# Fitting a nanobody to a ribosomal protein domain

How does a binder grip a surface where greasy side chains, exposed backbone and long, positively charged residues sit side by side? Nonpolar groups favor burial, but any polar group buried with them needs a partner to replace the water it loses. That is the problem posed by this site on a Lotharella protein containing a ribosomal protein eL8/eL30/eS12/Gadd45 domain.

Target sequence: MVSKSASLKMSSALKKKIIMSINENIHKKKTIIGKKNVLKKLCDKKIDTIIACNNIPVYLKIQLRLYSKLYGVKLIEFDGDNIELAIACNLGFRVTVISILR

Starting nanobody: QVQLVESGGGLVQAGGSLRLSCAASERISRFATMGWFRQAPGKEREFVAAIINFVDYTDYADSVKGRFTISRDNNKNTISLQMNSLKPEDTAVYYCAAVREALTYYSEKDFDHWGQGTQVTVSS

Computed backbone of the complex, before any changes:
């Protein structure tokens, strides 16, 4: 019998580049952190990219995809949960959603 | 409505080169993934190459690795596919595709926007 379990995984190289890009933008003060803050800022048309951890609720995944299409904003699913994303960004709190400003 | 327009197709001898270009009706930086697919007569559309616009990351089908290079030009608002060492089996209609989500798989169904295609014919 052959197991058919598969998980969606991001390559190590891509994940590192994404982490580096997030941290560069944090240093440049071009990020907004937190679901509520990001959602408030979307209609200002200043968001370039939204990064979400992989353990967000399904309703939020659907909402972010809709907003991505509506506002022309790139959407990245980070290959890690809200704790792993926080650690990658050297943040002292759990992070569900981060946005990069234009 | 997003529009993608391919150009640069044509007839070329085996071993030759072609460069395809894809122009977009909005800024290409608004798409997290852009790429190229191709469809030979009687076959399903297959993935060729992709570029992730958030970072400097490209990916290729095994059949084209080392021969094809995808690139972007933000000034011209295009992506391109440089095709070297062409073989008759590269003969196909080549399509540009785009989606706002960064993809880790490159299935035809995951791309939202498509061009009309450009014919590439490689003669022996």
């Amino acid at each position: 019998m052959v197991s058919k379990s598969a998980s969606l995984k991001m390559s190590s190289a891509l994940k590192k580049k994404i982490i580096m890009s997030i941290n560069e933008n944090i240093h440049k003060k071009k990020t907004i952190i937190g679901k509520k803050n990001v959602l408030k800022k979307l209609c200002d048309k200043k968001i370039d990219t939204i990064i979400a951890c992989n353990n967000i609720p399904v309703y939020l995944k659907i909402q972010l995809r809709l907003y991505s299409k509506l506002y022309g904003v790139k959407l990245i699913e980070f290959d890690g949960d809200n704790i792993e994303l926080a650690i990658a960004c050297n943040l002292g709190f759990r992070v569900t959603v981060i946005s990069i400003l234009r | 409505q997003v529009q993608l327009v391919e150009s640069g197709g044509g007839l070329v001898q085996a071993g030759g080169s072609l460069r395809l270009s894809c122009a977009a009706s909005e800024r290409i930086s608004r798409f997290a993934t852009m790429g190229w697919f191709r469809q030979a007569p009687g076959k399903e559309r297959e993935f060729v190459a992709a570029i992730i616009n958030f970072v400097d990351y490209t990916d290729y089908a095994d059949s084209v690795k080392g021969r094809f290079t995808i690139s972007r030009d933000n000034n011209k608002n295009t992506i391109s596919l440089q095709m070297n060492s062409l073989k008759p089996e590269d003969t196909a209609v080549y399509y540009c595709a785009a989606v706002r989500e960064a993809l880790t798989y490159y299935s035809e169904k995951d791309f939202d926007h498509w061009g009309q295609g450009t014919q590439v014919t490689v003669s022996s």

All structures and binding outcomes here are computed predictions, not measurements. Numbering is sequential along each chain, with no antibody scheme. Every replacement is in the nanobody, and each variant is compared with the baseline, the best design so far.

## A32→D and T104→P

Q: A32 in CDR1 rests against target K74, and T104 in CDR3 against target M10. What do aspartate and proline do here?

A: The predicted effect is strongly negative, and no reliable pose emerges. Aspartate may be hard to bury, or proline may distort the loop.

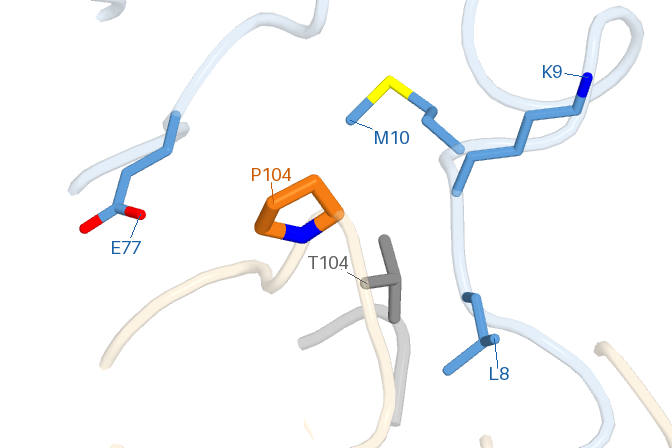
T104→P near target L8, K9, M10 and E77, with the old side chain gray, the new one orange and target residues blue. Throughout, dashed lines are the polar contacts of just the one model drawn; the text counts only contacts that most of the models share.

## F31→E and A102→V

Q: F31 grazes target K74, while A102 touches target I76 and pairs its backbone with L75. How do glutamate and valine fare?

A: The predicted effect is neutral, so the baseline stays. Both positions keep their contacts, though binder R30 loses its hydrogen bond to target G72. The new acid gains no salt bridge to the lysine.

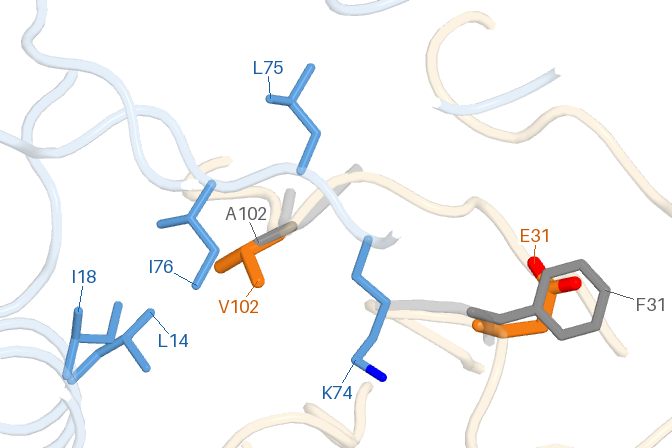
A102→V and F31→E with target L14, I18, K74, L75 and I76.

## R30→E

Q: R30 hydrogen-bonds to the backbone of target Y71 and G72, but lies near the like-charged target R102. What if its charge is reversed?

A: The change has a large negative predicted effect. E30 loses those bonds and merely brushes target K74. An acid probably sits poorly beside backbone carbonyl oxygens.

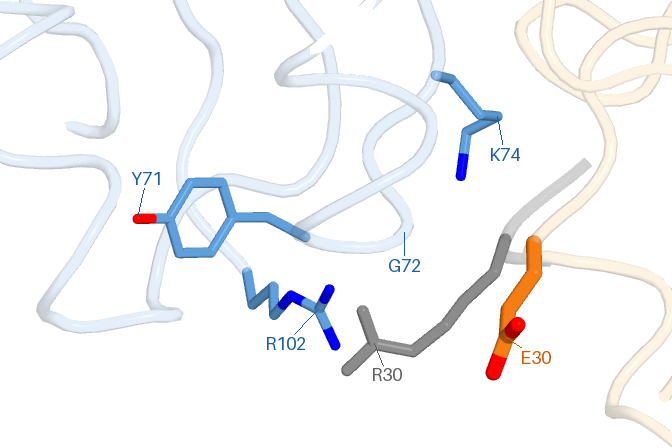
R30→E with target Y71, G72, K74 and R102.

## F31→D and D56→E

Q: F31 skims target K74, and D56 in CDR2 makes a backbone hydrogen bond with target K17. Do aspartate and glutamate suit these spots?

A: Sharply negative is the prediction, with no dependable pose to inspect. The contacts cannot say which replacement is responsible.

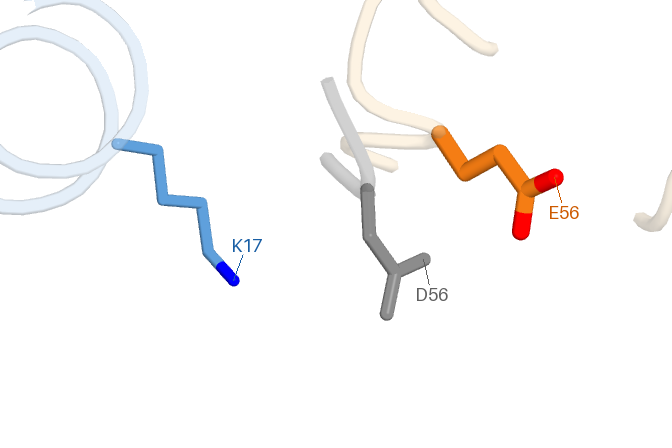
D56→E near target K17, with the variant laid onto the baseline's pose.

## A102→F and Y105→T

Q: A102 lies against target I76, and Y105 lightly touches target S7 and L8. What comes of enlarging one and shrinking the other?

A: The pair's predicted effect is negative. F102 reaches target M10, L14, I18 and I76, and T105 grazes L8, but binder Y57 loses its hydrogen bond to target S11. The rigid ring may be nudging its neighbors.

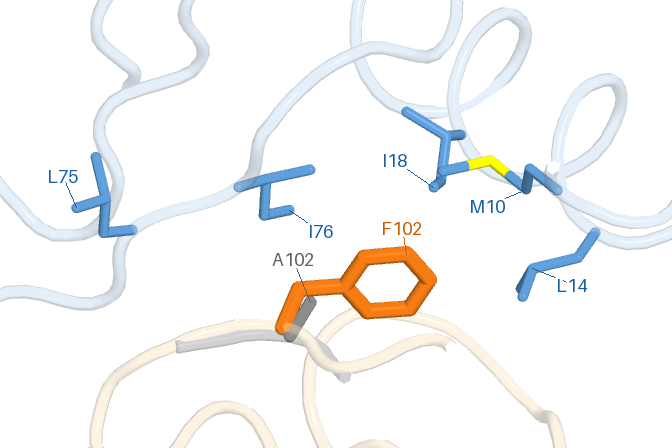
A102→F with target M10, L14, I18, L75 and I76.

## F54→L, Y57→F and E101→D

Q: F54 nestles among target I18, S21, T49, K74, I76 and I100. Y57 bonds to target S11 and touches L14 and K17, while E101 forms a salt bridge with target R65. Can all three be trimmed?

A: Together they have a strongly negative predicted effect. L54 retains only target T49, I76 and I100. F57 meets A13 and L14 but loses the S11 bond, and D101 keeps its bridge without the packing. Binder R30, D56 and D112 also lose polar contacts, so the cost may be cumulative.

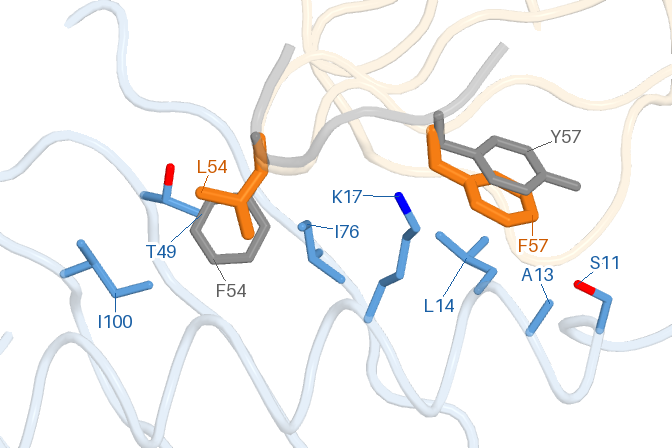
F54→L and Y57→F with target S11, A13, L14, K17, T49, I76 and I100.

## Y57→R, A102→V and Y105→F

Q: Y57 spans target S11, L14 and K17, A102 meets target I76, and Y105 brushes target S7 and L8. How do arginine, valine and phenylalanine compare?

A: The predicted effect comes out negative. V102 keeps alanine's contacts and F105 settles against target L8. R57 holds S11 and L14 but leaves K17, perhaps because their positive charges repel.

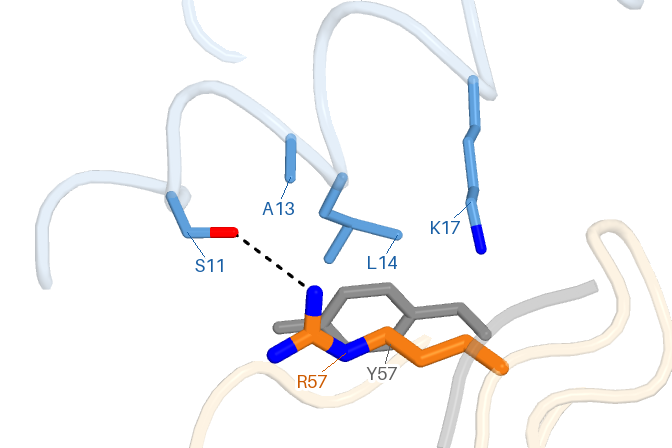
Y57→R with target S11, A13, L14 and K17.

## F31→L, F54→Y and Y57→F

Q: F31 grazes target K74, F54 fills the pocket by target I76, and Y57 bonds to target S11. What follows from leucine at 31, a hydroxyl added at 54 and one removed at 57?

A: A large negative effect is predicted, and the pose is uncertain. Burying a hydroxyl at 54 could be costly, but this variant does not isolate it.

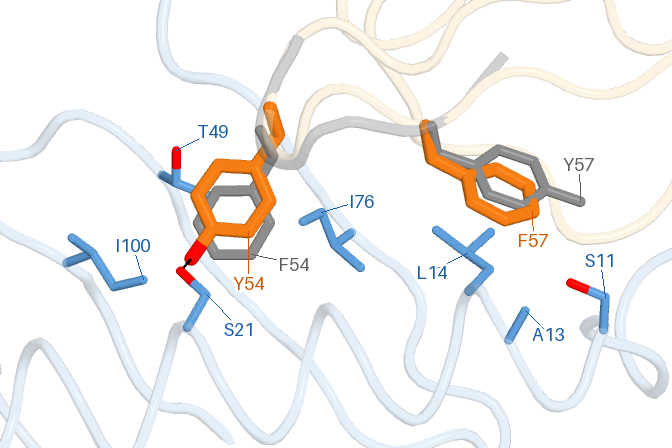
F54→Y and Y57→F with target S11, A13, L14, S21, T49, I76 and I100.

## R100→Y

Q: Binder R100 touches target G72 and pairs its backbone with L75. What does tyrosine make of this position?

A: The predicted effect is positive, and this variant becomes the baseline. Y100 keeps both contacts and adds target S68 and K69. The ring probably covers the helix end better, while removing a positive charge near a lysine.

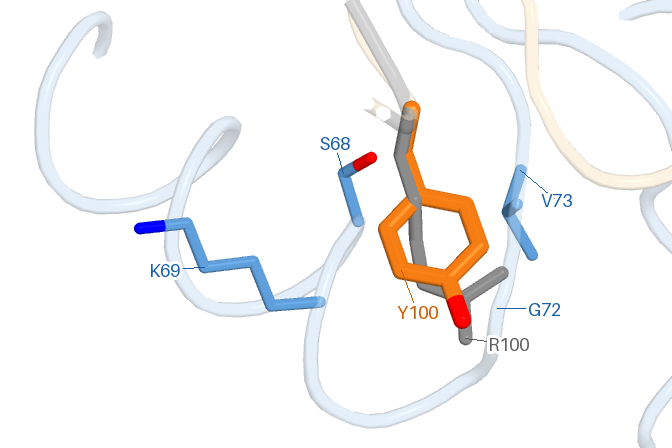
R100→Y with target S68, K69, G72 and V73.

## S29→D, T104→V and Y105→V

Q: S29 makes a backbone hydrogen bond with target K74, T104 touches target M10, and Y105 now leans on target L8. What about an aspartate and two valines?

A: With a positive predicted effect, all three carry forward. D29 keeps the bond, V105 stays on L8, and V104 touches both L8 and M10. Swapping threonine's hydroxyl for a methyl plausibly suits this greasy patch, though the credit cannot be divided.

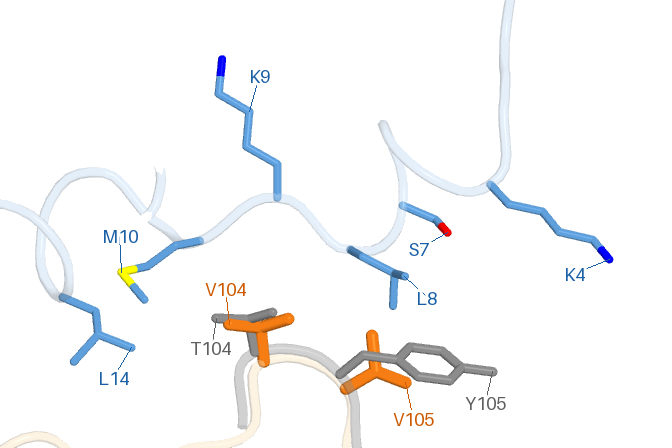
T104→V and Y105→V with target K4, S7, L8, K9, M10 and L14.

## N53→T and A102→M

Q: N53 has no lasting target contact, and A102 touches target I76 beside its backbone bond to L75. How do threonine and methionine perform?

A: Their predicted effect is positive, and both join the baseline. M102 keeps its contacts and adds target M10 and I18, while T53 skims K74. Binder I52, V55 and D56 give up contacts with target L14, I18 and K17, respectively. Flexible methionine may fit this space more easily than a ring.

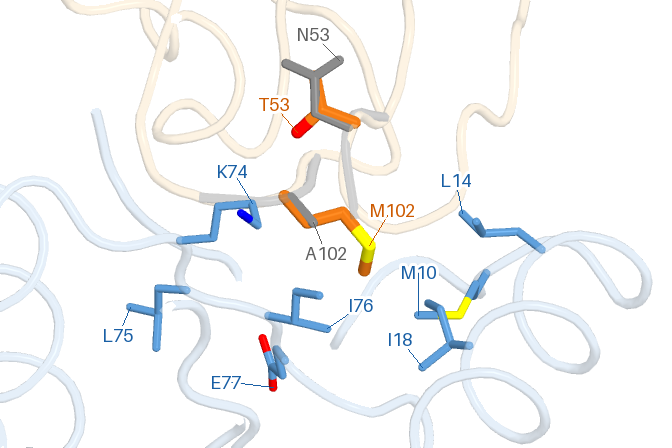
A102→M and N53→T with target M10, L14, I18, K74, L75, I76 and E77.

## F54→L and K109→T

Q: F54 occupies its pocket around target I76, and K109 just reaches target V2. What happens with leucine and threonine?

A: Little changes in the prediction, and the baseline stands. L54 touches only target K74, I76 and I100, and T109 makes no lasting contact. Binder E101 slips off target L75, but binder I52 regains target L14, possibly compensating.

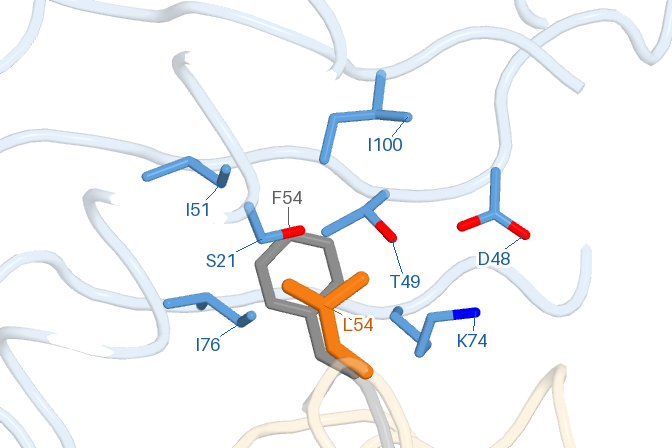
F54→L with target S21, D48, T49, I51, K74, I76 and I100.

## V55→N and V104→R

Q: V55 rests on target K17, and V104 on target L8 and M10. What do polar side chains bring?

A: Here the predicted effect is negative. N55 touches target L14 and K17, and R104 forms salt bridges with target E77 and D79. The pose shifts, however: binder F54 leaves target T49 and I100 for L14 and K17, and Y57 loses its S11 bond. The bridges apparently cannot repay the disturbed packing.

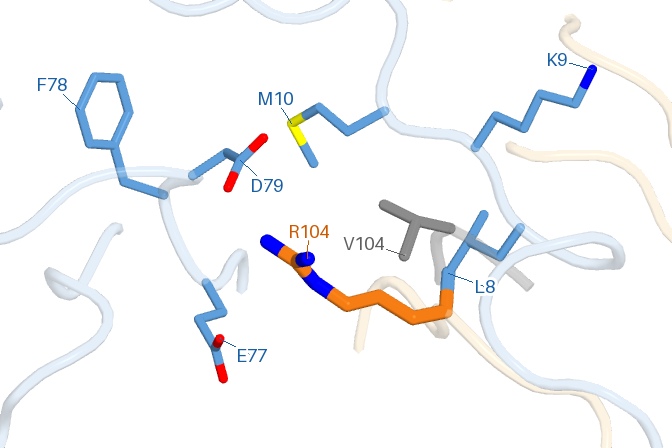
V104→R with target L8, K9, M10, E77, F78 and D79.

## R30→G

Q: R30 now lies against target G72, still near target R102. What if its side chain goes altogether?

A: The predicted effect is negligible, so R30 stays. G30 pairs its backbone with target K74, and binder F54 gains target I51. Arginine seems dispensable in this baseline, suggesting that glutamate's earlier penalty came from the acid itself.

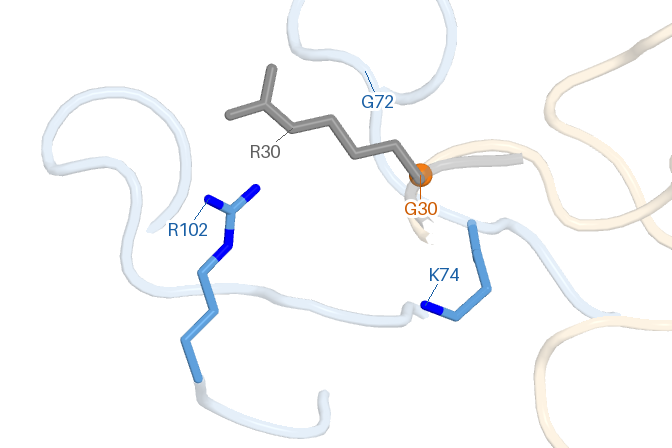
R30→G with target G72, K74 and R102.

## D112→E

Q: D112 forms a salt bridge with target K69. Does a longer acid matter?

A: The prediction is essentially unchanged, as is the baseline. E112 keeps the bridge and adds packing against K69, whose flexibility probably accommodates either length.

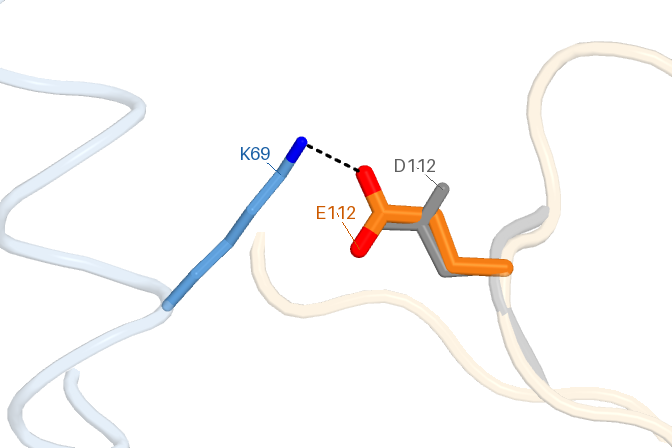
D112→E with target K69.

## Y57→W and Y100→F

Q: Y57 bonds to target S11 and covers A13, L14 and K17, while Y100 covers target S68, K69 and G72. How do other aromatics compare?

A: The net predicted effect is neutral, and the tyrosines remain. W57 keeps the packing without the hydrogen bond, F100 trades target S68 for V73, and binder R27 approaches target R102. The rings seem to matter more than the hydroxyls.

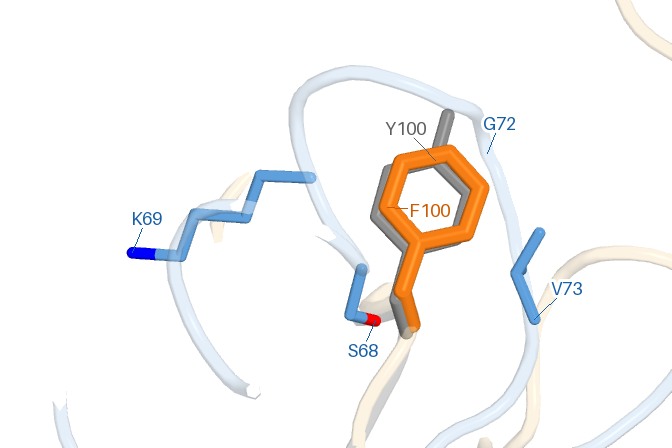
Y100→F with target S68, K69, G72 and V73.

## F54→W

Q: F54 contacts target I18, S21, T49, K74, I76 and I100. What does a larger ring do?

A: Tryptophan's predicted effect is negative. It hydrogen-bonds to target S21 and trades T49 for I51, but binder Y100 loses target S68 and V104 loses target L8. Its bulk may lever CDR3 away.

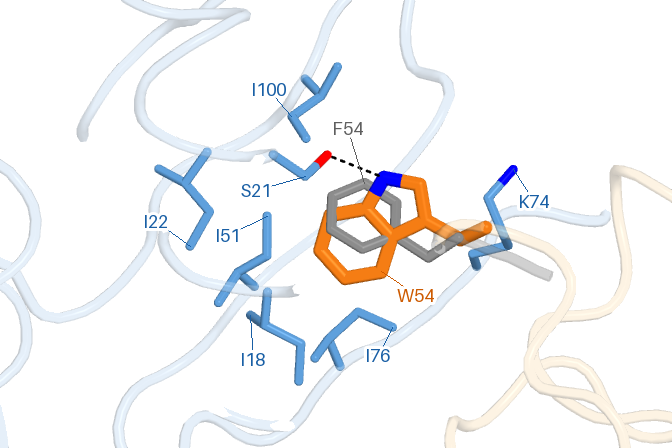
F54→W with target I18, S21, I22, I51, K74, I76 and I100.

## What this target wants

The best design carries S29→D, N53→T, R100→Y, A102→M, T104→V and Y105→V. Its predicted binding is far better than the start's, with a confidently modelled interface.

Final nanobody: QVQLVESGGGLVQAGGSLRLSCAASERIDRFATMGWFRQAPGKEREFVAAIITFVDYTDYADSVKGRFTISRDNNKNTISLQMNSLKPEDTAVYYCAAVYEMLVVYSEKDFDHWGQGTQVTVSS

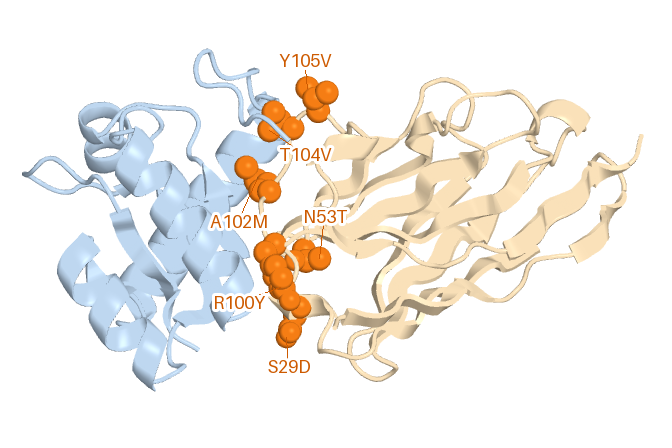
The final complex, with the target pale blue, the binder pale orange and side chains that differ from the start as orange spheres.

The predictions favor a nonpolar center anchored by backbone bonds from binder positions 100 and 102 to target L75. Binder 54 suits phenylalanine in the pocket by target I76 and I100, with leucine tolerated in one setting. They favor aromatics at binder 57, over target L14 and K17, and at binder 100, beside target K69. Methionine at 102 and valines at 104 and 105, each introduced with other replacements, cover the patch formed by target L8, M10 and I18. At the rim, acids at binder 101 and 112 meet target R65 and K69.

The clearest things to avoid are glutamate at binder 30 and tryptophan at 54. Arginine at 57 or 104 and proline at 104 are suspect, though tested only in combinations. A new salt bridge or hydrogen bond is no predicted gain when it unsettles the surrounding packing.